# Substitutions in a minibinder against the DosS GAF domain

The target is the GAF domain of the *Mycobacterium tuberculosis* oxygen sensor kinase DevS/DosS: EPATVFRLVAAEALKLTAADAALVAVPVDEDMPAADVGELLVIETVGSAVASIVGRTIPVAGAVLREVFVNGIPRRVDRVDLEGLDELADAGPALLLPLRARGTVAGVVVVLSQGGPGAFTDEQLEMMAAFADQAALAW

The starting binder has 79 residues: MLEELRKDKEEMRKKVDKNPNQDKVEEFRSIIFKHQERAKDEPKELRQAVLTRLFSFKIDLLIVVHEKEEEEEEEEEEN

Structure prediction before any mutation:
Amino acid sequence: EPATVFRLVAAEALKLTAADAALVAVPVDEDMPAADVGELLVIETVGSAVASIVGRTIPVAGAVLREVFVNGIPRRVDRVDLEGLDELADAGPALLLPLRARGTVAGVVVVLSQGGPGAFTDEQLEMMAAFADQAALAW
Amino acid sequence: MLEELRKDKEEMRKKVDKNPNQDKVEEFRSIIFKHQERAKDEPKELRQAVLTRLFSFKIDLLIVVHEKEEEEEEEEEEN
Repeated sequence: EPATVFRLVAAEALKLTAADAALVAVPVDEDMPAADVGELLVIETVGSAVASIVGRTIPVAGAVLREVFVNGIPRRVDRVDLEGLDELADAGPALLLPLRARGTVAGVVVVLSQGGPGAFTDEQLEMMAAFADQAALAW
Repeated sequence: MLEELRKDKEEMRKKVDKNPNQDKVEEFRSIIFKHQERAKDEPKELRQAVLTRLFSFKIDLLIVVHEKEEEEEEEEEEN
């Protein structure tokens, strides 16, 4: 059921934001503390631009991704930078959402748009952060 | 505000109990946007309470509809 929930989450995240693509990434070792996790595994994708990256990993090296995954802080950026994913080299605006449950971050949902700056709003970030929180509790 | 939200959830729950399908998922997404807009000028704590209630139900809805679709797909494959 956990993998099923994340697939439903990615699909609904895309619909809620009217975005172009979405993905869910989680630590390979779910028992490892978030600060010790060096990379996240992409386990679900929606949208043709990201369909090929399921099973790939994203280093937890960029400041934004670390803030989201390690510190549990939702972020809205005008240009996403996820190292190790060449398919996203030209990606534009994104929402990065921690899957927060019971004081820990179990993973990240990323929603992507090919629009210009301002494609996502702070209201959408707030909405999606709440969505991700409830999705995390269901997992 | 919260009473109308509760009524919308109860009405949707009845519809889903009768016939869970993707139309209900889409309908409730519109309900989410309605309540988010109504709460946009409220303090953060109230906005968060509204969003929490809406998305707790949304996640349950997604799961229920998905389980129904899997059941129907399994029956079709076996037949």

The target site is helical, with a hydrophobic patch (L16, M127, A130, F131) bordered by polar E12, K15, E123, E126 and Q134. The binder meets it with helices 2 and 3.

All structures and outcomes here are computed, and none is measured. Each variant modifies the best binder so far, called the reference, and its substitutions carry forward only if it ranks higher.

## 1. R47Y+I59M

In the starting binder, R47 forms a salt bridge with target E126, and I59 rests against target F131, Q134 and A135. Incorporating R47Y+I59M is predicted to reduce affinity greatly.

The complex cannot be modelled reliably, so its contacts are unknown. Loss of the charge pair or a poor fit of methionine could be responsible.

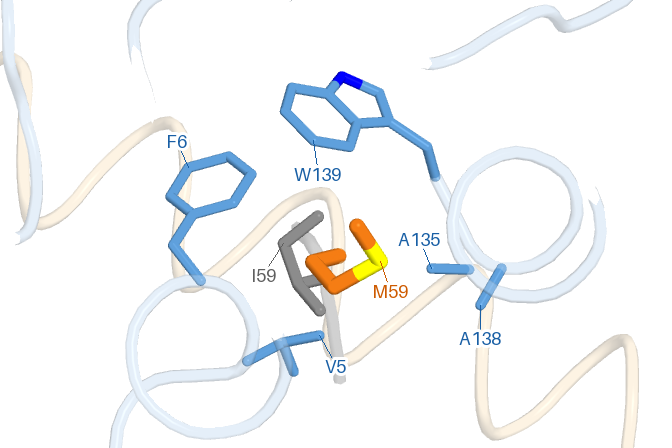
I59M near target F6, A135 and W139, with the old binder overlaid on the new pose (old side chain gray, new orange, target residues blue). Each close-up shows one of several predicted models, with close polar atoms joined by dashes; the discussion ignores those that don't recur across predictions.

## 2. Q36Y+E67Y

Binder Q36 lies against target M127 and hydrogen-bonds to the E123 backbone, while binder E67 has no stable partner. In silico, the variant's affinity declines relative to the reference.

Y36 keeps the backbone bond and adds a hydrogen bond to target E126, but leaves M127. Y67 bonds to the backbone of target E1. Polar gains, made in competition with water, may not repay the lost hydrophobic contact.

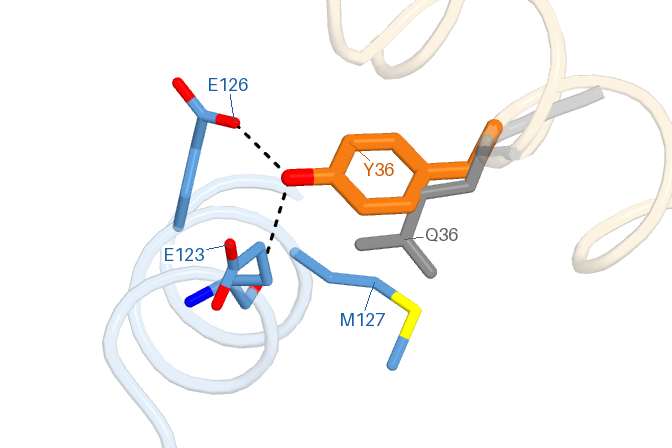
Q36Y beside target E123, E126 and M127.

## 3. L51Y+F55T

On helix 3, binder L51 touches target E126, M127 and A130, and binder F55 spans the hydrophobic patch and Q134. With both substitutions made, the reference is predicted to be outperformed, and this variant replaces it.

Y51 lies against target E126 and M127, and T55 against A130, F131 and Q134. Binder I32 now reaches target L16 and M127, and binder S56 reaches Q134. The pair may let neighboring residues settle onto the target, though neither substitution can be credited alone.

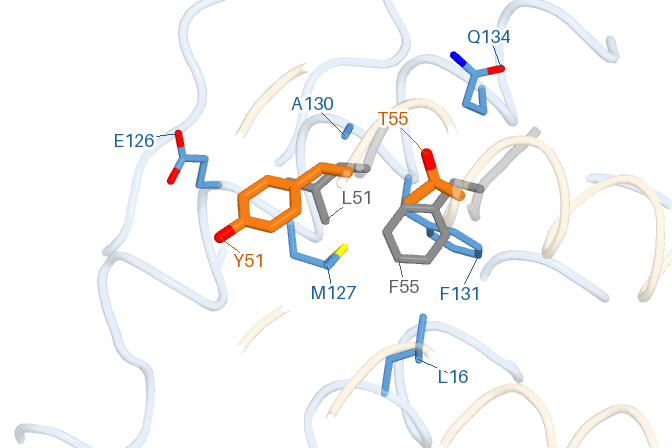
L51Y+F55T among target L16, E126, M127, A130, F131 and Q134.

## 4. I59V+K68Q

Binder I59 contacts target F131, Q134 and A135, whereas binder K68 makes no lasting contact. In predicted standing, this substitution set matches the reference.

V59 gives up A135, and Q68 stays unengaged. Valine, also branched and hydrophobic, probably preserves the packing that matters.

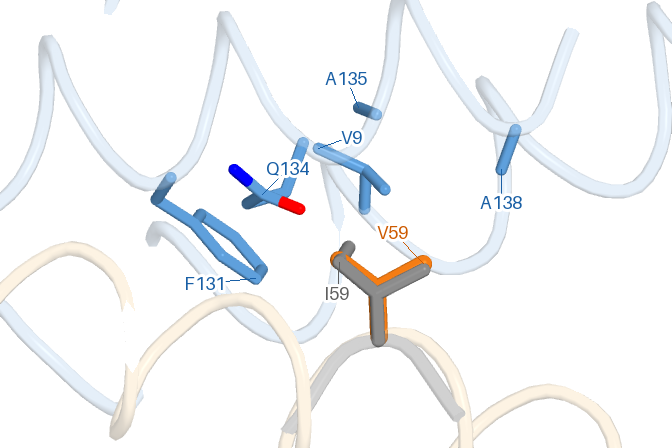
I59V with target V9, F131, Q134, A135 and A138.

## 5. H35Y+K58L

Binder H35 has no regular target partner, while binder K58 forms a salt bridge with target E12. Incorporating H35Y+K58L is expected to boost affinity, and both substitutions enter the reference.

L58 still touches target E12 and adds L16 and F131. Covering these nonpolar side chains plausibly outweighs the lost salt bridge. Y35 makes no persistent contact, but an indirect contribution cannot be excluded.

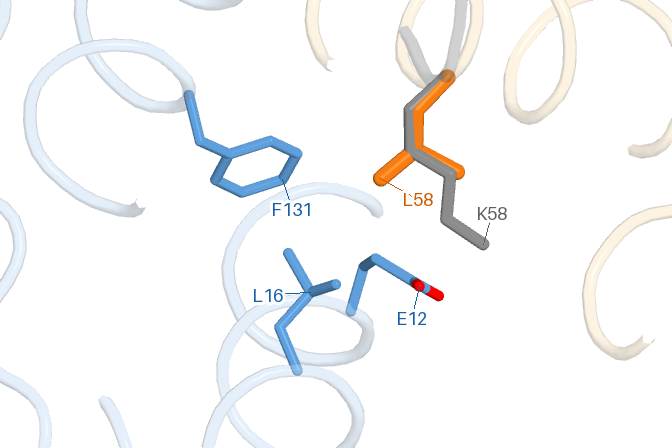
K58L beside target E12, L16 and F131.

## 6. Q36V+Y51M

Binder Q36 and Y51 both touch target M127, and engage target E123 and E126 respectively. The variant's computed affinity is on par with the reference.

V36 and M51 retain only M127, while binder K40 and R47 pack against the two glutamates, perhaps making up the difference.

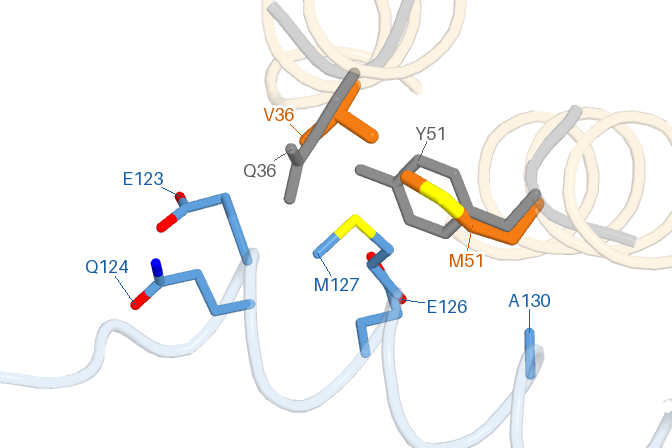
Q36V+Y51M near target E123, E126 and M127.

## 7. K40R+T55Y

Binder K40 grazes target E123, and binder T55 sits against target A130 and F131. If these substitutions go ahead, the reference is predicted to be matched as a binder.

R40 forms a salt bridge with E123, and Y55 adds target M127 and Q134, but binder L62 loses target F131. The gains and the loss may cancel.

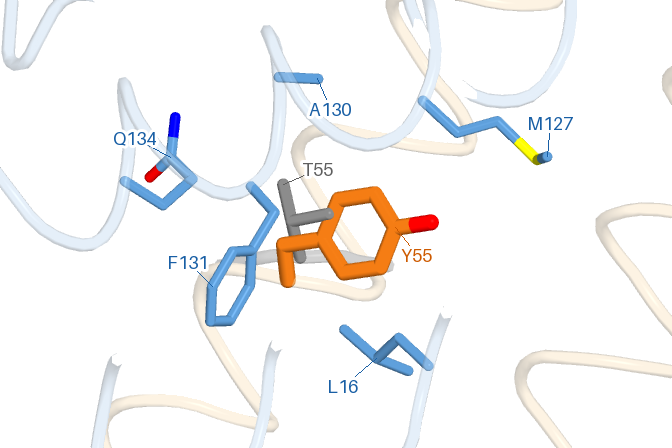
T55Y with target L16, M127, A130, F131 and Q134.

## 8. R29D+T52I

Binder R29 pairs with target E12 and lies along K15 and L16. Binder T52 only brushes target A130 and Q134. Set against the reference, this pair underperforms in predicted binding.

D29 puts a negative charge near target E12, and binder L58 loses target L16, while I52 remains marginal. Turning attraction into repulsion is the likeliest cause.

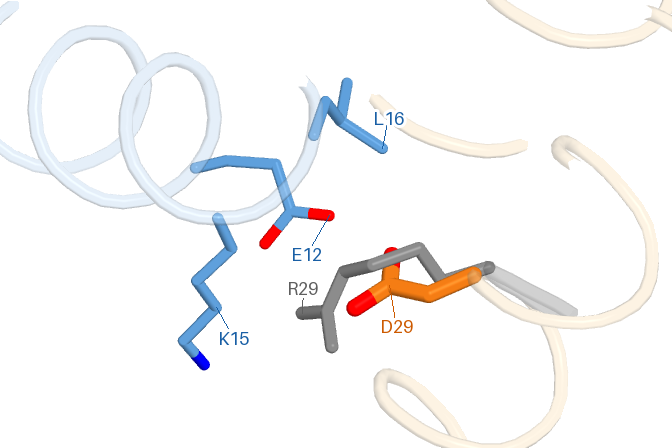
R29D facing target E12, K15 and L16.

## 9. T52V+T55Y

Binder T52 lies at the fringe of target A130 and Q134, and binder T55 contacts A130 and F131. Incorporating T52V+T55Y is predicted to leave affinity essentially unaltered.

V52 scarcely reaches Q134. Y55 again broadens its contacts while binder L62 loses target F131, which suggests that tyrosine redistributes packing without improving it.

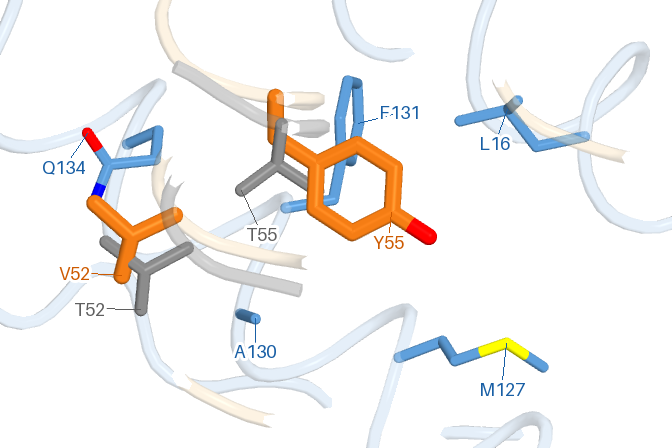
T52V+T55Y near target M127, A130, F131 and Q134.

## 10. Q48N+I63W

Binder Q48 has no consistent contact, and binder I63 skims target L8 and A138. In silico, the variant's affinity is level with the reference.

N48 remains unengaged, while W63 lies against target E1, T4 and V5. This packing near the chain terminus may be too peripheral to help.

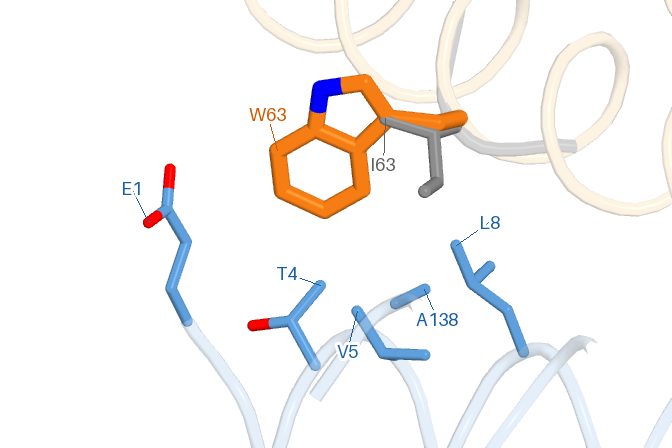
I63W with target E1, T4, V5, L8 and A138.

## 11. V25H+T55F

Binder V25 makes glancing contact with target E12, and binder T55 rests on target A130 and F131. With these substitutions made, the reference is predicted to be by far the better binder.

H25 finds no stable partner. F55 spreads across the patch, including target L16, while binder S56, L58 and L62 lose target Q134, L16 and F131 respectively. The ring may displace its neighbors, but tyrosine is tolerated here, so bulk alone cannot explain the drop. V25H may contribute.

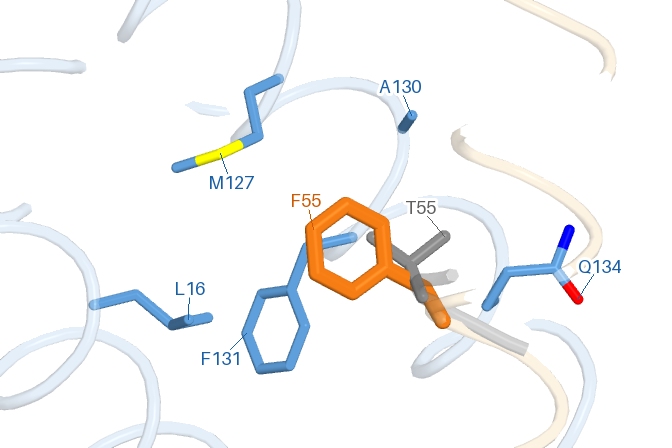
T55F among target L16, M127, A130, F131 and Q134.

## 12. Q36M+E73A

Binder Q36 contacts target M127 and the E123 backbone, while binder E73 has no steady partner. In predicted standing, this set slightly outperforms the reference and takes its place.

M36 loses the hydrogen bond but packs along target E123, Q124 and M127. Binder K40 gains packing with E123, and binder T55 with M127. Flexible methionine may suit this edge of the patch, although A73, still out of contact, could act indirectly.

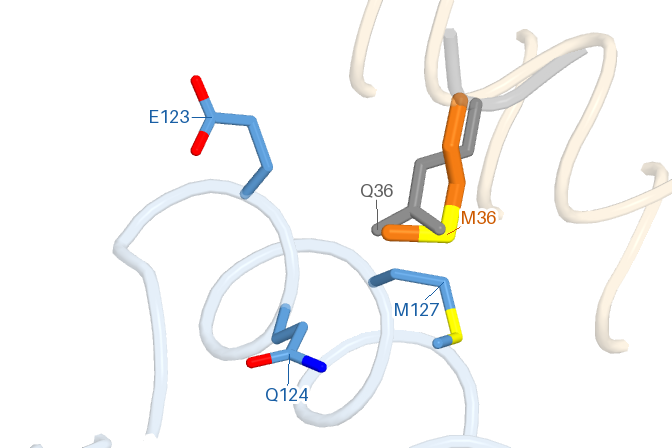
Q36M beside target E123, Q124 and M127.

## 13. T55F+L58M

Binder T55 now touches target M127, A130 and F131 and hydrogen-bonds to the A130 backbone. Binder L58 covers target E12, L16 and F131. The variant's modelled affinity declines relative to the reference.

F55 adds target L16 and Q134 but lacks the hydrogen bond, and M58 keeps only E12. Binder R29 and M36 also lose contacts. In both T55F variants, position 58 loses L16 as the ring gains it, hinting at competition, though neither isolates T55F.

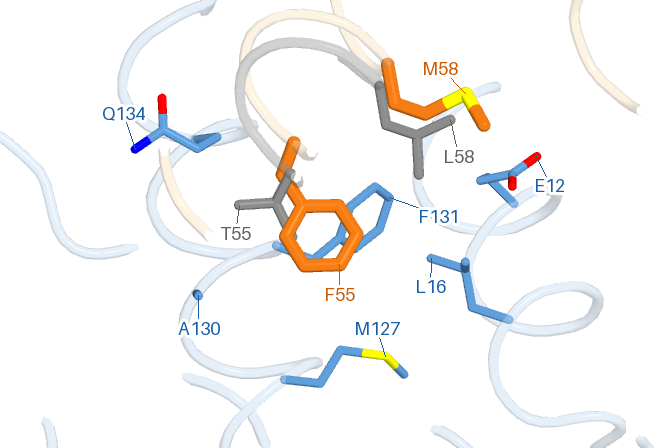
T55F+L58M with target E12, L16, M127, A130, F131 and Q134.

## 14. V25I+I59V

Binder V25 just reaches target E12, and binder I59 meets target F131, Q134 and A135. If both are replaced, the reference is expected to be matched in affinity.

I25 remains marginal, and V59 again sheds A135, suggesting that this contact is dispensable.

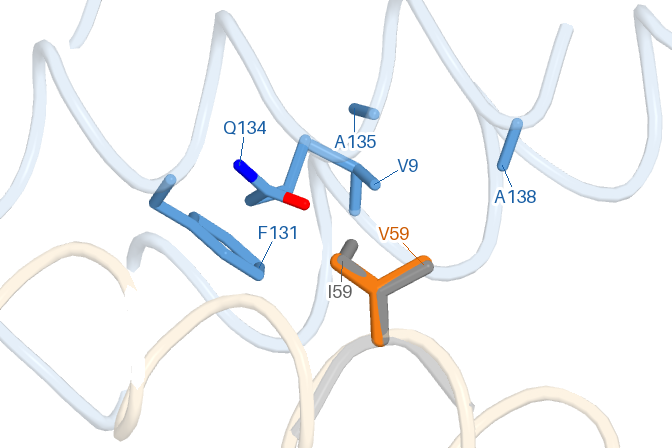
I59V near target F131, Q134 and A135.

## The resulting binder and what the target favors

The best design is variant 12, which carries H35Y+Q36M+L51Y+F55T+K58L+E73A: MLEELRKDKEEMRKKVDKNPNQDKVEEFRSIIFKYMERAKDEPKELRQAVYTRLTSFLIDLLIVVHEKEEEEAEEEEEN

Its interface is modelled with confidence, and it is predicted to bind far better than the starting design.

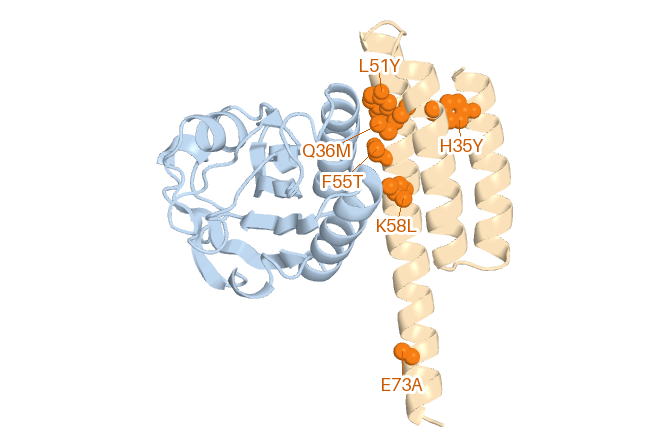
The final complex, with the target pale blue, the binder pale orange and the side chains changed from the start as orange spheres.

The predictions favor covering the target's hydrophobic patch with binder I32, F33, L58, I59 and L62, with valine tolerated at 59. They favor threonine at 55 together with tyrosine at 51, and a side chain at 36, such as methionine, that keeps contact with target M127. At the rim, they favor binder R29 and R47 opposite target E12 and E126.

Because substitutions come in pairs, these preferences are inferences. The predictions argue against an acid at 29, tyrosine at 36, restoring phenylalanine at 55, and the combination R47Y+I59M. Extra aromatic contact from binder Y55 or W63 brings no predicted gain.